# Engineering an antibody Fv against a Flavobacteriaceae thioesterase

A protein surface that mixes charged and aromatic side chains along β-strands poses a double problem. A binder must cover the nonpolar groups while replacing the hydrogen bonds that polar side chains and exposed backbone would otherwise make with water. Here an antibody Fv faced such a site on a thioesterase from Flavobacteriaceae.

Target sequence: MEFFEFKHTVISSEIDYLNHVNNVVYLEWVQRAADKHWSFLTRNEKDFPYMWFIIRHEIDYLQQAVLGDVVTIRTWVGKTAGVKSVRHVHILKEEKVLAKAETTFCLLDKKGRRPARITESVLNLLNPVK

Starting Fv: VH: QVQLQESGPGLVKPSETLSLTCTVSGFSIEDLKWHWVRQAPGKGLEWLGVIVTSGPGSYNTPFTSRLTISVDTSKNQFSLKLSSVTAADTAVYYCARLPTEKNDHWGQGTLVTVSS VL: EIVLTQSPDFQSVTPKEKVTITCRASQSVEINLHWYQQKPDQSPKLLIKHASTLVSGIPSRFSGSGSGTDFTLTINSLEAEDAATYYCQQNVVSPYTFGQGTKLEIK

A model of the two together, with the target as the first chain:
Amino acid sequence: MEFFEFKHTVISSEIDYLNHVNNVVYLEWVQRAADKHWSFLTRNEKDFPYMWFIIRHEIDYLQQAVLGDVVTIRTWVGKTAGVKSVRHVHILKEEKVLAKAETTFCLLDKKGRRPARITESVLNLLNPVK
Amino acid sequence: QVQLQESGPGLVKPSETLSLTCTVSGFSIEDLKWHWVRQAPGKGLEWLGVIVTSGPGSYNTPFTSRLTISVDTSKNQFSLKLSSVTAADTAVYYCARLPTEKNDHWGQGTLVTVSS
Amino acid sequence: EIVLTQSPDFQSVTPKEKVTITCRASQSVEINLHWYQQKPDQSPKLLIKHASTLVSGIPSRFSGSGSGTDFTLTINSLEAEDAATYYCQQNVVSPYTFGQGTKLEIK
């Protein structure tokens, strides 16, 4: 059971006219979490033959963030079967959840750019939380 | 005032499971993240893992197969289990809250010796 | 994983001298770098949080500076009780890591 997390300090370019973090910025943080965690998981892989395609984002906005907030972006891999894998991202301030996201990815073969079954080797890299 | 106190056996036989408990007073365990850190004799500090309020726990890479951190909210305690121990697991074990915007808190530490 | 490399590993120092300890991170940790002091048979004690913020109750002779990858802990006028091992620590990217430590001894 494992998560990956990192901190981010909210900057002025992320603030909308209501003085809160723009909702689109939360999705940017969600994508950054996926990229950072996957890069970490595959750091010892050479010529990985697959890629991930995003099918769906679901995000709940629970509380707002403001300029200068230090947020924690916490992510882990959840339900994974067939060609799909669900990634969870929670965005927190001082352990209070500001937003929760679930992203559904589809595994693609790089050469044919078609859905590929998640093999045991890919499943071991993902290390899904049950 | 917040206090953390480690408890558990000081001697564990090789191949068995090391089990420690941290009792937290002055704070609710449910709203914070709680760490285990160890220090082998004459060595530096080693982060073992963390349990959090929202999401699964996270463990340092060498320990992912042997380490479990769990919470008992009714007793305001969190626990460490490290399976299949060897002499290399002999260390002082600390429970801790590490700094965020708030300051840290550490237990006093407990020495666990792995010996036949 | 972020590796923190401290320098020096060991230093023998004279009281009242200025002491400088460095910590280099393998990736940017912005300002999320913390400094601890540990005396023999004691728990680590936080001195500096977020690179440069002195913790309440810590003597003003301690200071911290830096951001990104390069950080410095300074003791402006060393006292005998400052003989200890010093660690930097990042808690910005999991897994969290400590530097290898810097041991200060009194000449």

All structures were computed, and each outcome came from comparing modelled interfaces rather than from measurement. Numbering is sequential along each chain, and antibody residues are labelled heavy-chain or light-chain. Each mutant was made from, and compared with, the best design at that point, called the parent.

In the starting model, heavy-chain CDR-H2 lay against target F3, R74 and W76, while light-chain CDR-L3 hydrogen-bonded to the backbone of target E5 and K7. Heavy-chain K33 formed a salt bridge with target E5.

1. Light-chain V92Y was predicted to bind better. Tyrosine kept the valine's backbone hydrogen bond with target K7 but not its packing against that residue. Elsewhere, heavy-chain T53 lost a hydrogen bond to target E95, and heavy-chain K33 came near the like charge of target K7. These contacts did not explain the gain. The mutant became the parent.

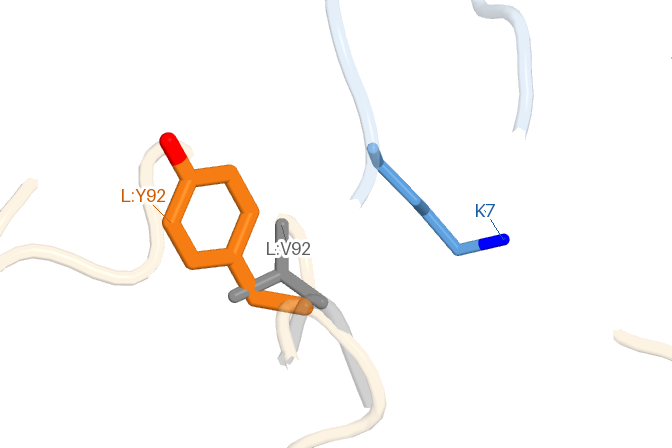
Light-chain V92Y is shown beside target K7, with the old side chain gray, the new one orange and the target blue. Only one of the repeated predictions is pictured each time, with dashes for its possible hydrogen bonds; a bond that most other predictions lack is treated as absent in the text.

2. Heavy-chain K33Y + light-chain S94I gave a mutant predicted to bind worse. The tyrosine replaced the salt bridge to target E5 with hydrogen bonds to target E5 and R74. The isoleucine touched target F3 and E5 and kept the backbone pairing, but lacked the serine's additional hydrogen bond. Either polar loss may have outweighed the new contacts, and the parent was kept.

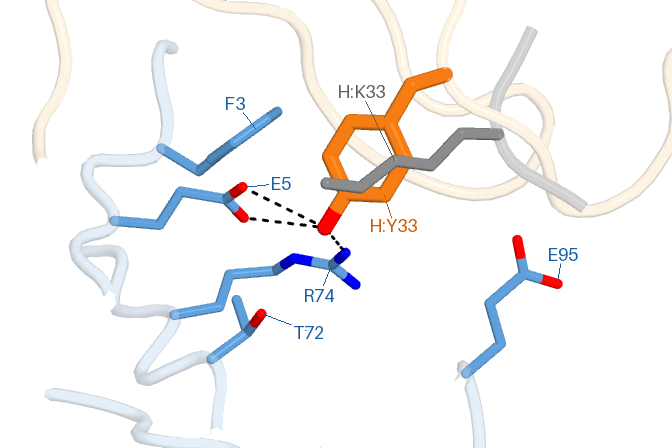
Heavy-chain K33Y is shown with target F3, E5, R74 and E95.

3. With heavy-chain S54R + G57R, predicted binding was worse. The first arginine gave up the serine's hydrogen bonds to target R74 and H90 and found no steady partner. The second kept its backbone bonds and added a salt bridge to target E2. A new charge pair was thus no guarantee of improvement, although the two effects could not be separated. Neither substitution was retained.

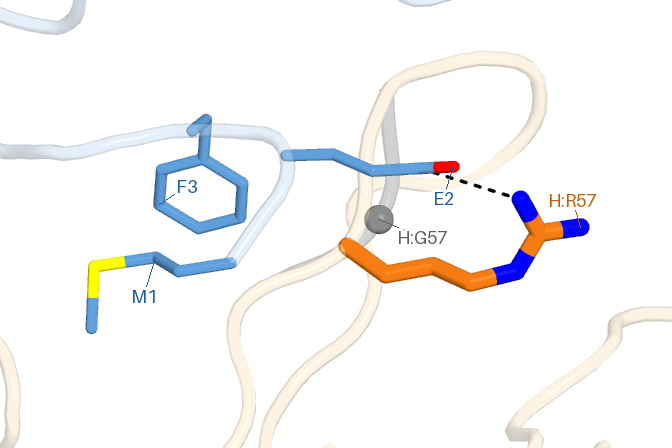
Heavy-chain G57R is shown with target M1, E2 and F3.

4. Heavy-chain G57I was predicted to bind worse and was dropped. Glycine had paired with the backbone of target E2 and F3, whereas isoleucine paired only with F3. Neighbouring heavy-chain P56 lost contact with target W76, and heavy-chain S58 lost its hydrogen bond to target F3, suggesting that the branched side chain distorted the loop.

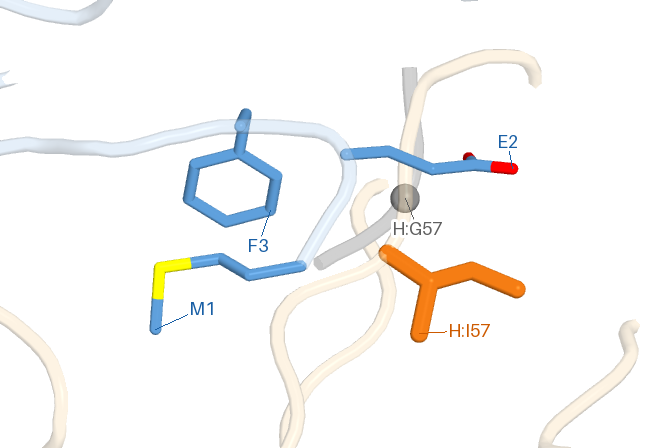
Heavy-chain G57I appears beside target M1, E2 and F3.

5. For heavy-chain G57S, the prediction was again worse binding. The backbone bond to target F3 survived, but that to target E2 did not. Since even a small side chain was unfavorable, the loop may have relied on backbone angles most accessible to glycine. The parent stood.

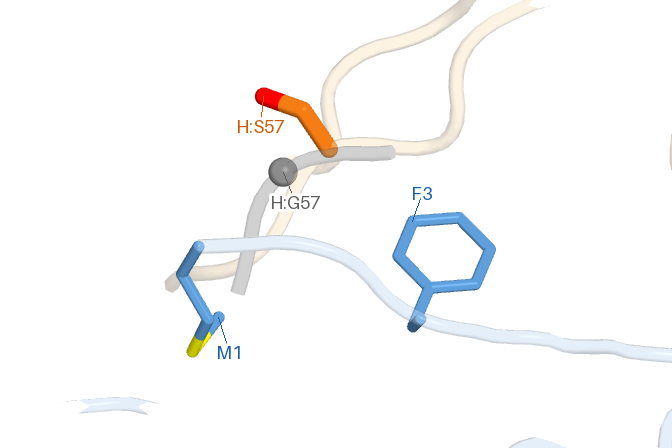
Heavy-chain G57S appears beside target M1 and F3.

6. Heavy-chain D31P left predicted binding about the same. Aspartate and proline alike only grazed target E95, so this position probably contributed little to the interface. Heavy-chain P56 lost its contact with target M1 at no evident cost. The substitution was not carried forward.

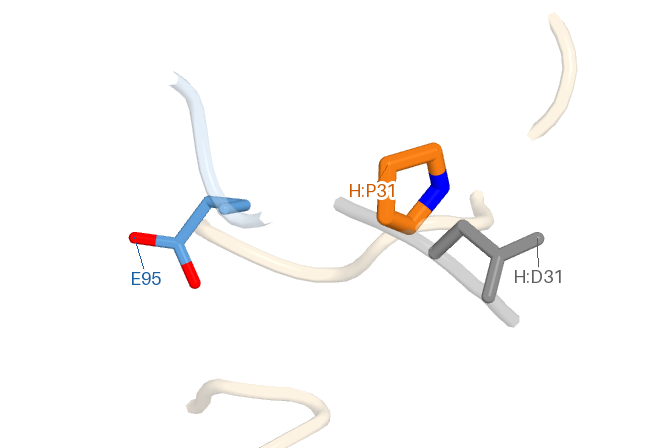
Heavy-chain D31P is shown with target E95.

7. The heavy-chain G55Y mutant was predicted to bind better. Where glycine had scarcely reached target W76, the tyrosine ring lay against target F3, R74, W76 and H90, and the residue hydrogen-bonded to the histidine. Tyrosine probably suited this patch because it offered both a broad face for the aromatic groups and a polar tip. This mutant became the parent.

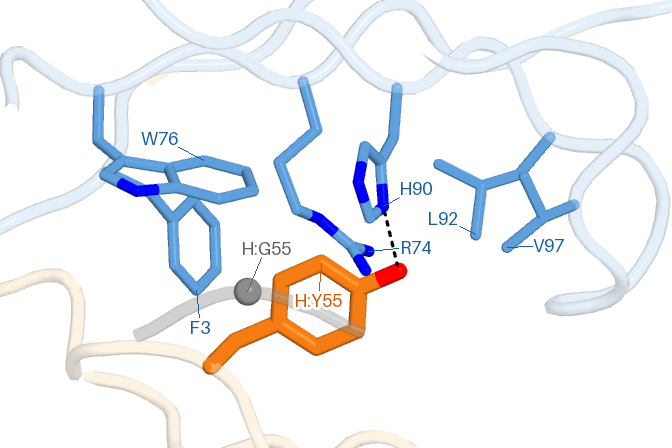
Heavy-chain G55Y is shown among target F3, R74, W76, H90, L92 and V97.

8. Heavy-chain P56E + light-chain N91F was predicted to bind far worse and was discarded. Proline had rested against target M1, E2, F3, W76 and V129, but glutamate made no lasting contact. The phenylalanine gained a hydrogen bond to target K7 through its backbone. Placing a charge at a largely nonpolar patch was the likelier cause of the decline, though neither substitution was tested alone.

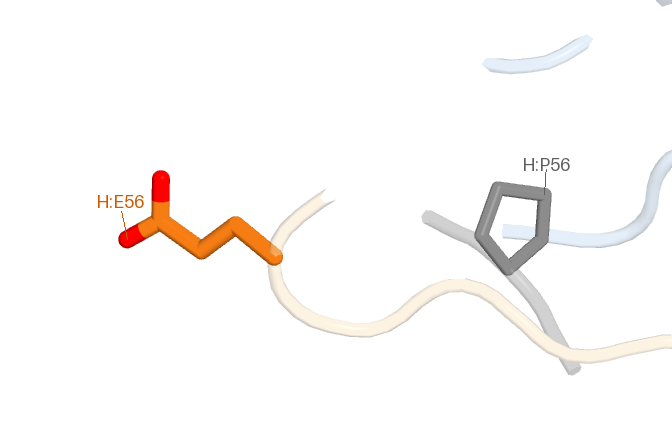
Heavy-chain P56E is shown with the old binder laid onto the new pose and no target residue near enough to draw.

9. Heavy-chain S58R made predicted binding far worse. Arginine preserved the serine's contacts with target F3 and added a salt bridge to target E2. However, heavy-chain Y55 lost its packing with target F3, as did heavy-chain K33 with target E95. The long side chain may have shifted the fit, but the contacts did not fully account for so large a decline. Serine was kept.

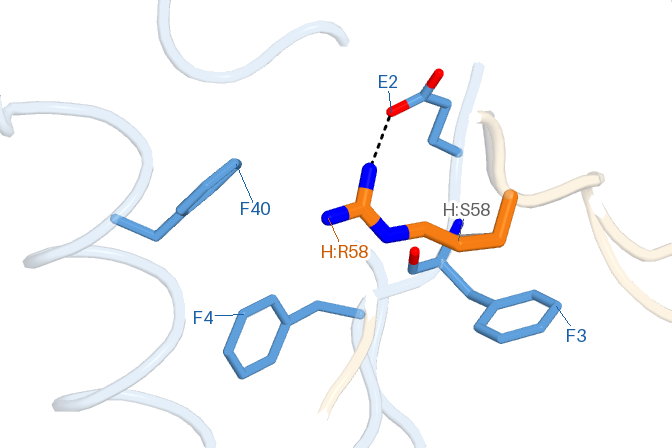
Heavy-chain S58R is shown with target E2, F3, F4 and F40.

10. Combining heavy-chain V52L + Y55L gave a mutant predicted to bind far worse. The first leucine met target F3 and R74 more closely than valine had. The second touched target F3, W76 and V129, but lost the tyrosine's contacts with target R74 and H90, including the hydrogen bond. Heavy-chain P56 also parted from target E2 and F3. The result was consistent with a preference for tyrosine, without isolating it, and the parent was unchanged.

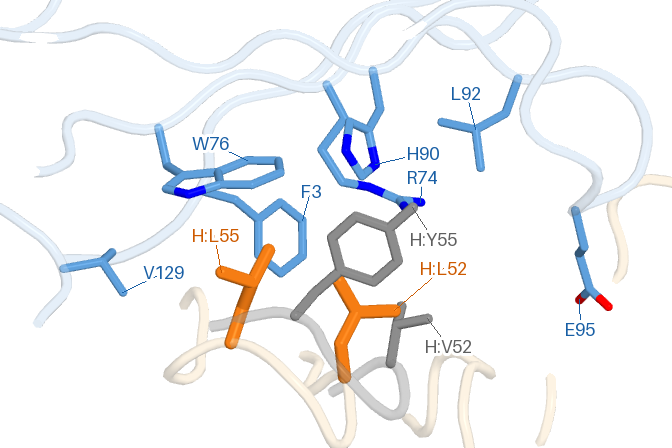
Heavy-chain V52L + Y55L is shown with target residues including F3, R74, W76, H90 and V129.

11. Light-chain N32F + V93I was predicted to bind better. Phenylalanine kept the asparagine's contact with target K7 and extended to target V70, while isoleucine, like valine, lay against target F4 and F6. The backbone of light-chain N91 also gained a hydrogen bond to target K7. Greater burial of nonpolar surface was a plausible explanation, although the credit could not be divided. Both substitutions entered the parent.

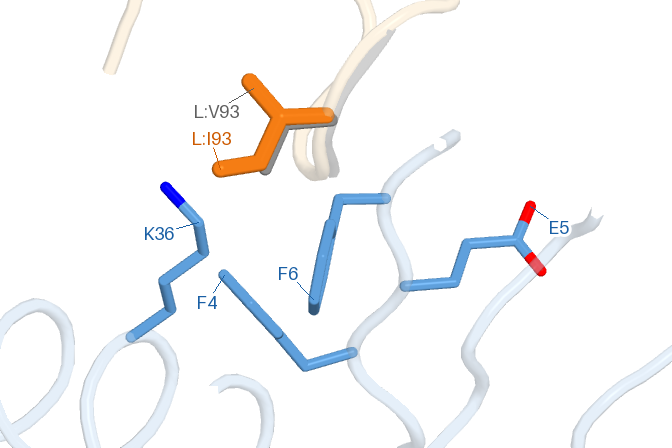
Light-chain V93I is shown with target F4, E5, F6 and K36.

12. With heavy-chain K33L + light-chain Y96R, the Fv was predicted to bind far worse. It could not be placed reliably on the target, so its new contacts were unknown. In the parent, both residues had engaged target E5, lysine by a salt bridge and tyrosine by a hydrogen bond. Replacing them together may have removed a polar anchor. Both original residues stayed.

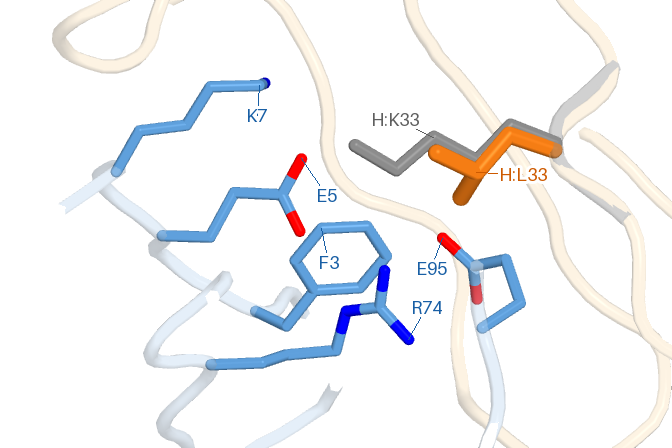
Heavy-chain K33L is laid onto the parent's pose, near target F3, E5, K7, R74 and E95.

13. Heavy-chain G57P + light-chain S94L was predicted to bind worse and was set aside. The Fv adopted a different pose, in which proline had no steady contact and leucine paired with the backbone of target E94 instead of target E5. Proline restricts the backbone and lacks an amide hydrogen, either of which could have undone the glycine's pairing with target F3. The leucine may also have contributed.

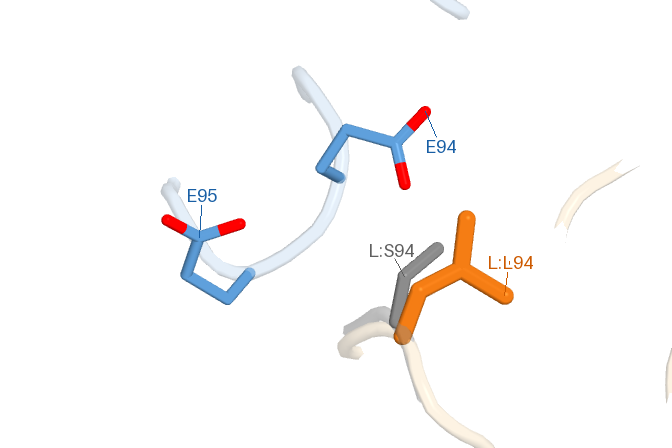
Light-chain S94L is shown near target E94 and E95, with the old binder laid onto the new pose.

14. For heavy-chain P56L + light-chain S94G, predicted binding was far worse, and no dependable pose emerged. The substitutions removed the proline that had covered target F3, W76 and their neighbours, along with the serine hydroxyl that had bonded to the backbone of target E5. Both could also have made their loops more flexible. The parent was retained.

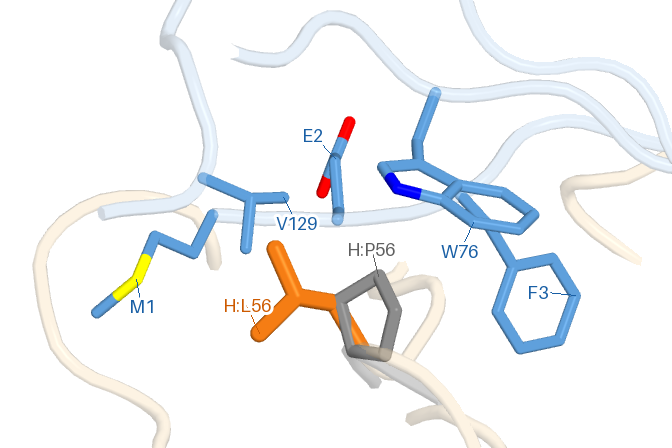
Heavy-chain P56L is laid onto the parent's pose, beside target M1, E2, F3, W76 and V129.

15. Heavy-chain G57F was predicted to bind far worse and was not kept. Glycine had paired with the backbone of target F3, but the mutant's placement was too uncertain to assign contacts. An aromatic ring had been favorable in place of heavy-chain G55, so these nearby glycines apparently had different roles, one leaving space to fill and the other permitting the loop's shape.

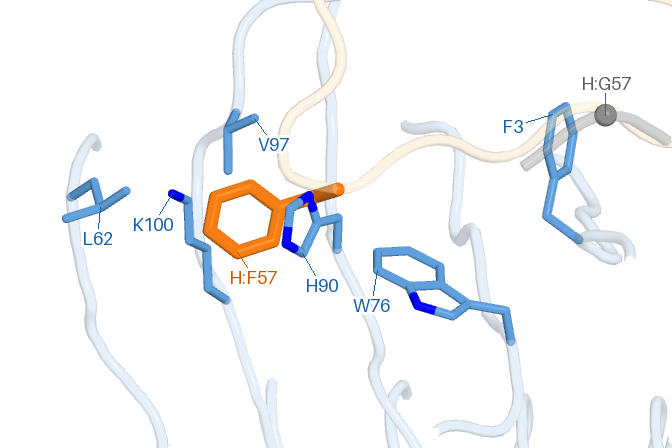
Heavy-chain G57F is laid onto the parent's pose, with target residues including F3, W76 and H90.

16. The light-chain S94Q mutant was predicted to bind worse. Glutamine kept the backbone pairing with target E5 and lay against that residue, but lost the serine's additional hydrogen bond and its contact with target F4. Heavy-chain V52 and Y55 also lost their packing with target F3. A short hydroxyl side chain probably fitted better this close to the target backbone, and serine remained.

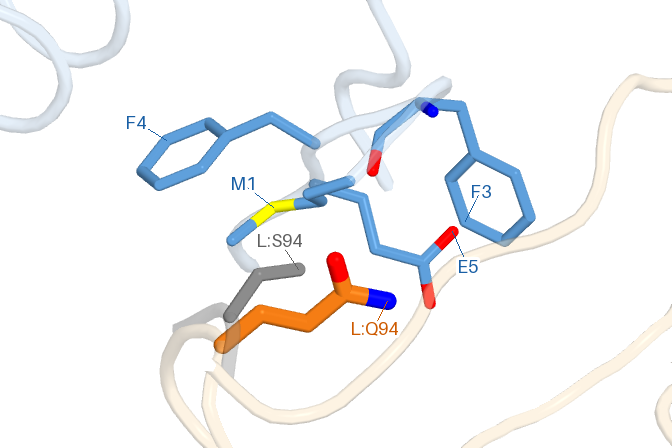
Light-chain S94Q is shown with target M1, F3, F4 and E5.

17. Heavy-chain G57V led to far worse predicted binding. The backbone bond to target F3 disappeared, valine found no stable contact, and heavy-chain V50, V52 and Y55 all lost their hold on that phenylalanine. As with the other replacements here, the loop seemed unable to accept a side chain without cost. The parent was kept.

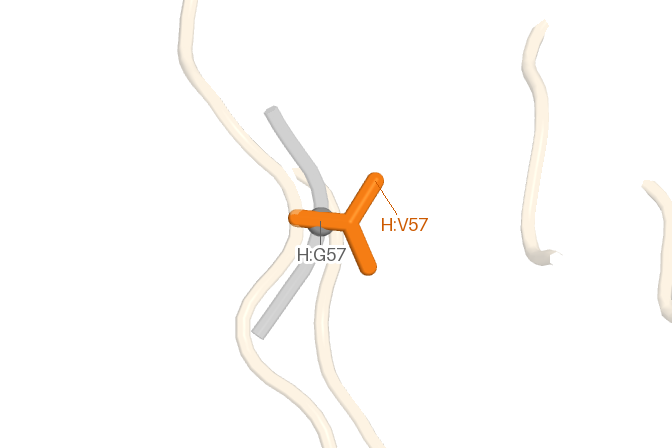
Heavy-chain G57V is shown with the old binder laid onto the new pose and no target residue within drawing range.

The best design was mutant 11, which carried heavy-chain G55Y and light-chain N32F + V92Y + V93I. It was predicted to bind far better than the starting Fv, and its interface was modelled with confidence.

Final Fv: VH: QVQLQESGPGLVKPSETLSLTCTVSGFSIEDLKWHWVRQAPGKGLEWLGVIVTSYPGSYNTPFTSRLTISVDTSKNQFSLKLSSVTAADTAVYYCARLPTEKNDHWGQGTLVTVSS VL: EIVLTQSPDFQSVTPKEKVTITCRASQSVEIFLHWYQQKPDQSPKLLIKHASTLVSGIPSRFSGSGSGTDFTLTINSLEAEDAATYYCQQNYISPYTFGQGTKLEIK

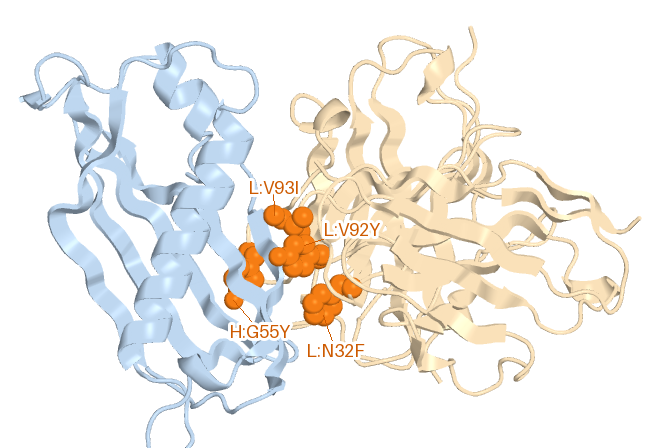
The final complex is shown with the target pale blue, the binder pale orange and the side chains that differ from the start as orange spheres.

Overall, the predictions favored a binder that paired with the target's N-terminal backbone and covered the nonpolar surface beside it. Heavy-chain G57 paired with target F3, and light-chain S94 and Y92 with target E5 and K7, respectively. The patch around target F3 and W76 was best served by tyrosine at heavy-chain 55, which also hydrogen-bonded to target H90, alongside proline at heavy-chain 56 and a small hydroxyl side chain at heavy-chain 58. Tyrosine was preferred to valine at light-chain 92, and the larger nonpolar light-chain F32 and I93 were favored as a pair. Target E5 was held by the positive charge of heavy-chain K33 and a hydrogen bond from light-chain Y96.

The predictions argued most clearly against any side chain at heavy-chain 57, and against long side chains at heavy-chain 58 or light-chain 94. Evidence from paired substitutions also discouraged replacing heavy-chain P56 or the partners of target E5. Mutants that gained a salt bridge to target E2 still fared worse, so the favored approach was to add aromatic and nonpolar contact where there was room while preserving the backbone pairing.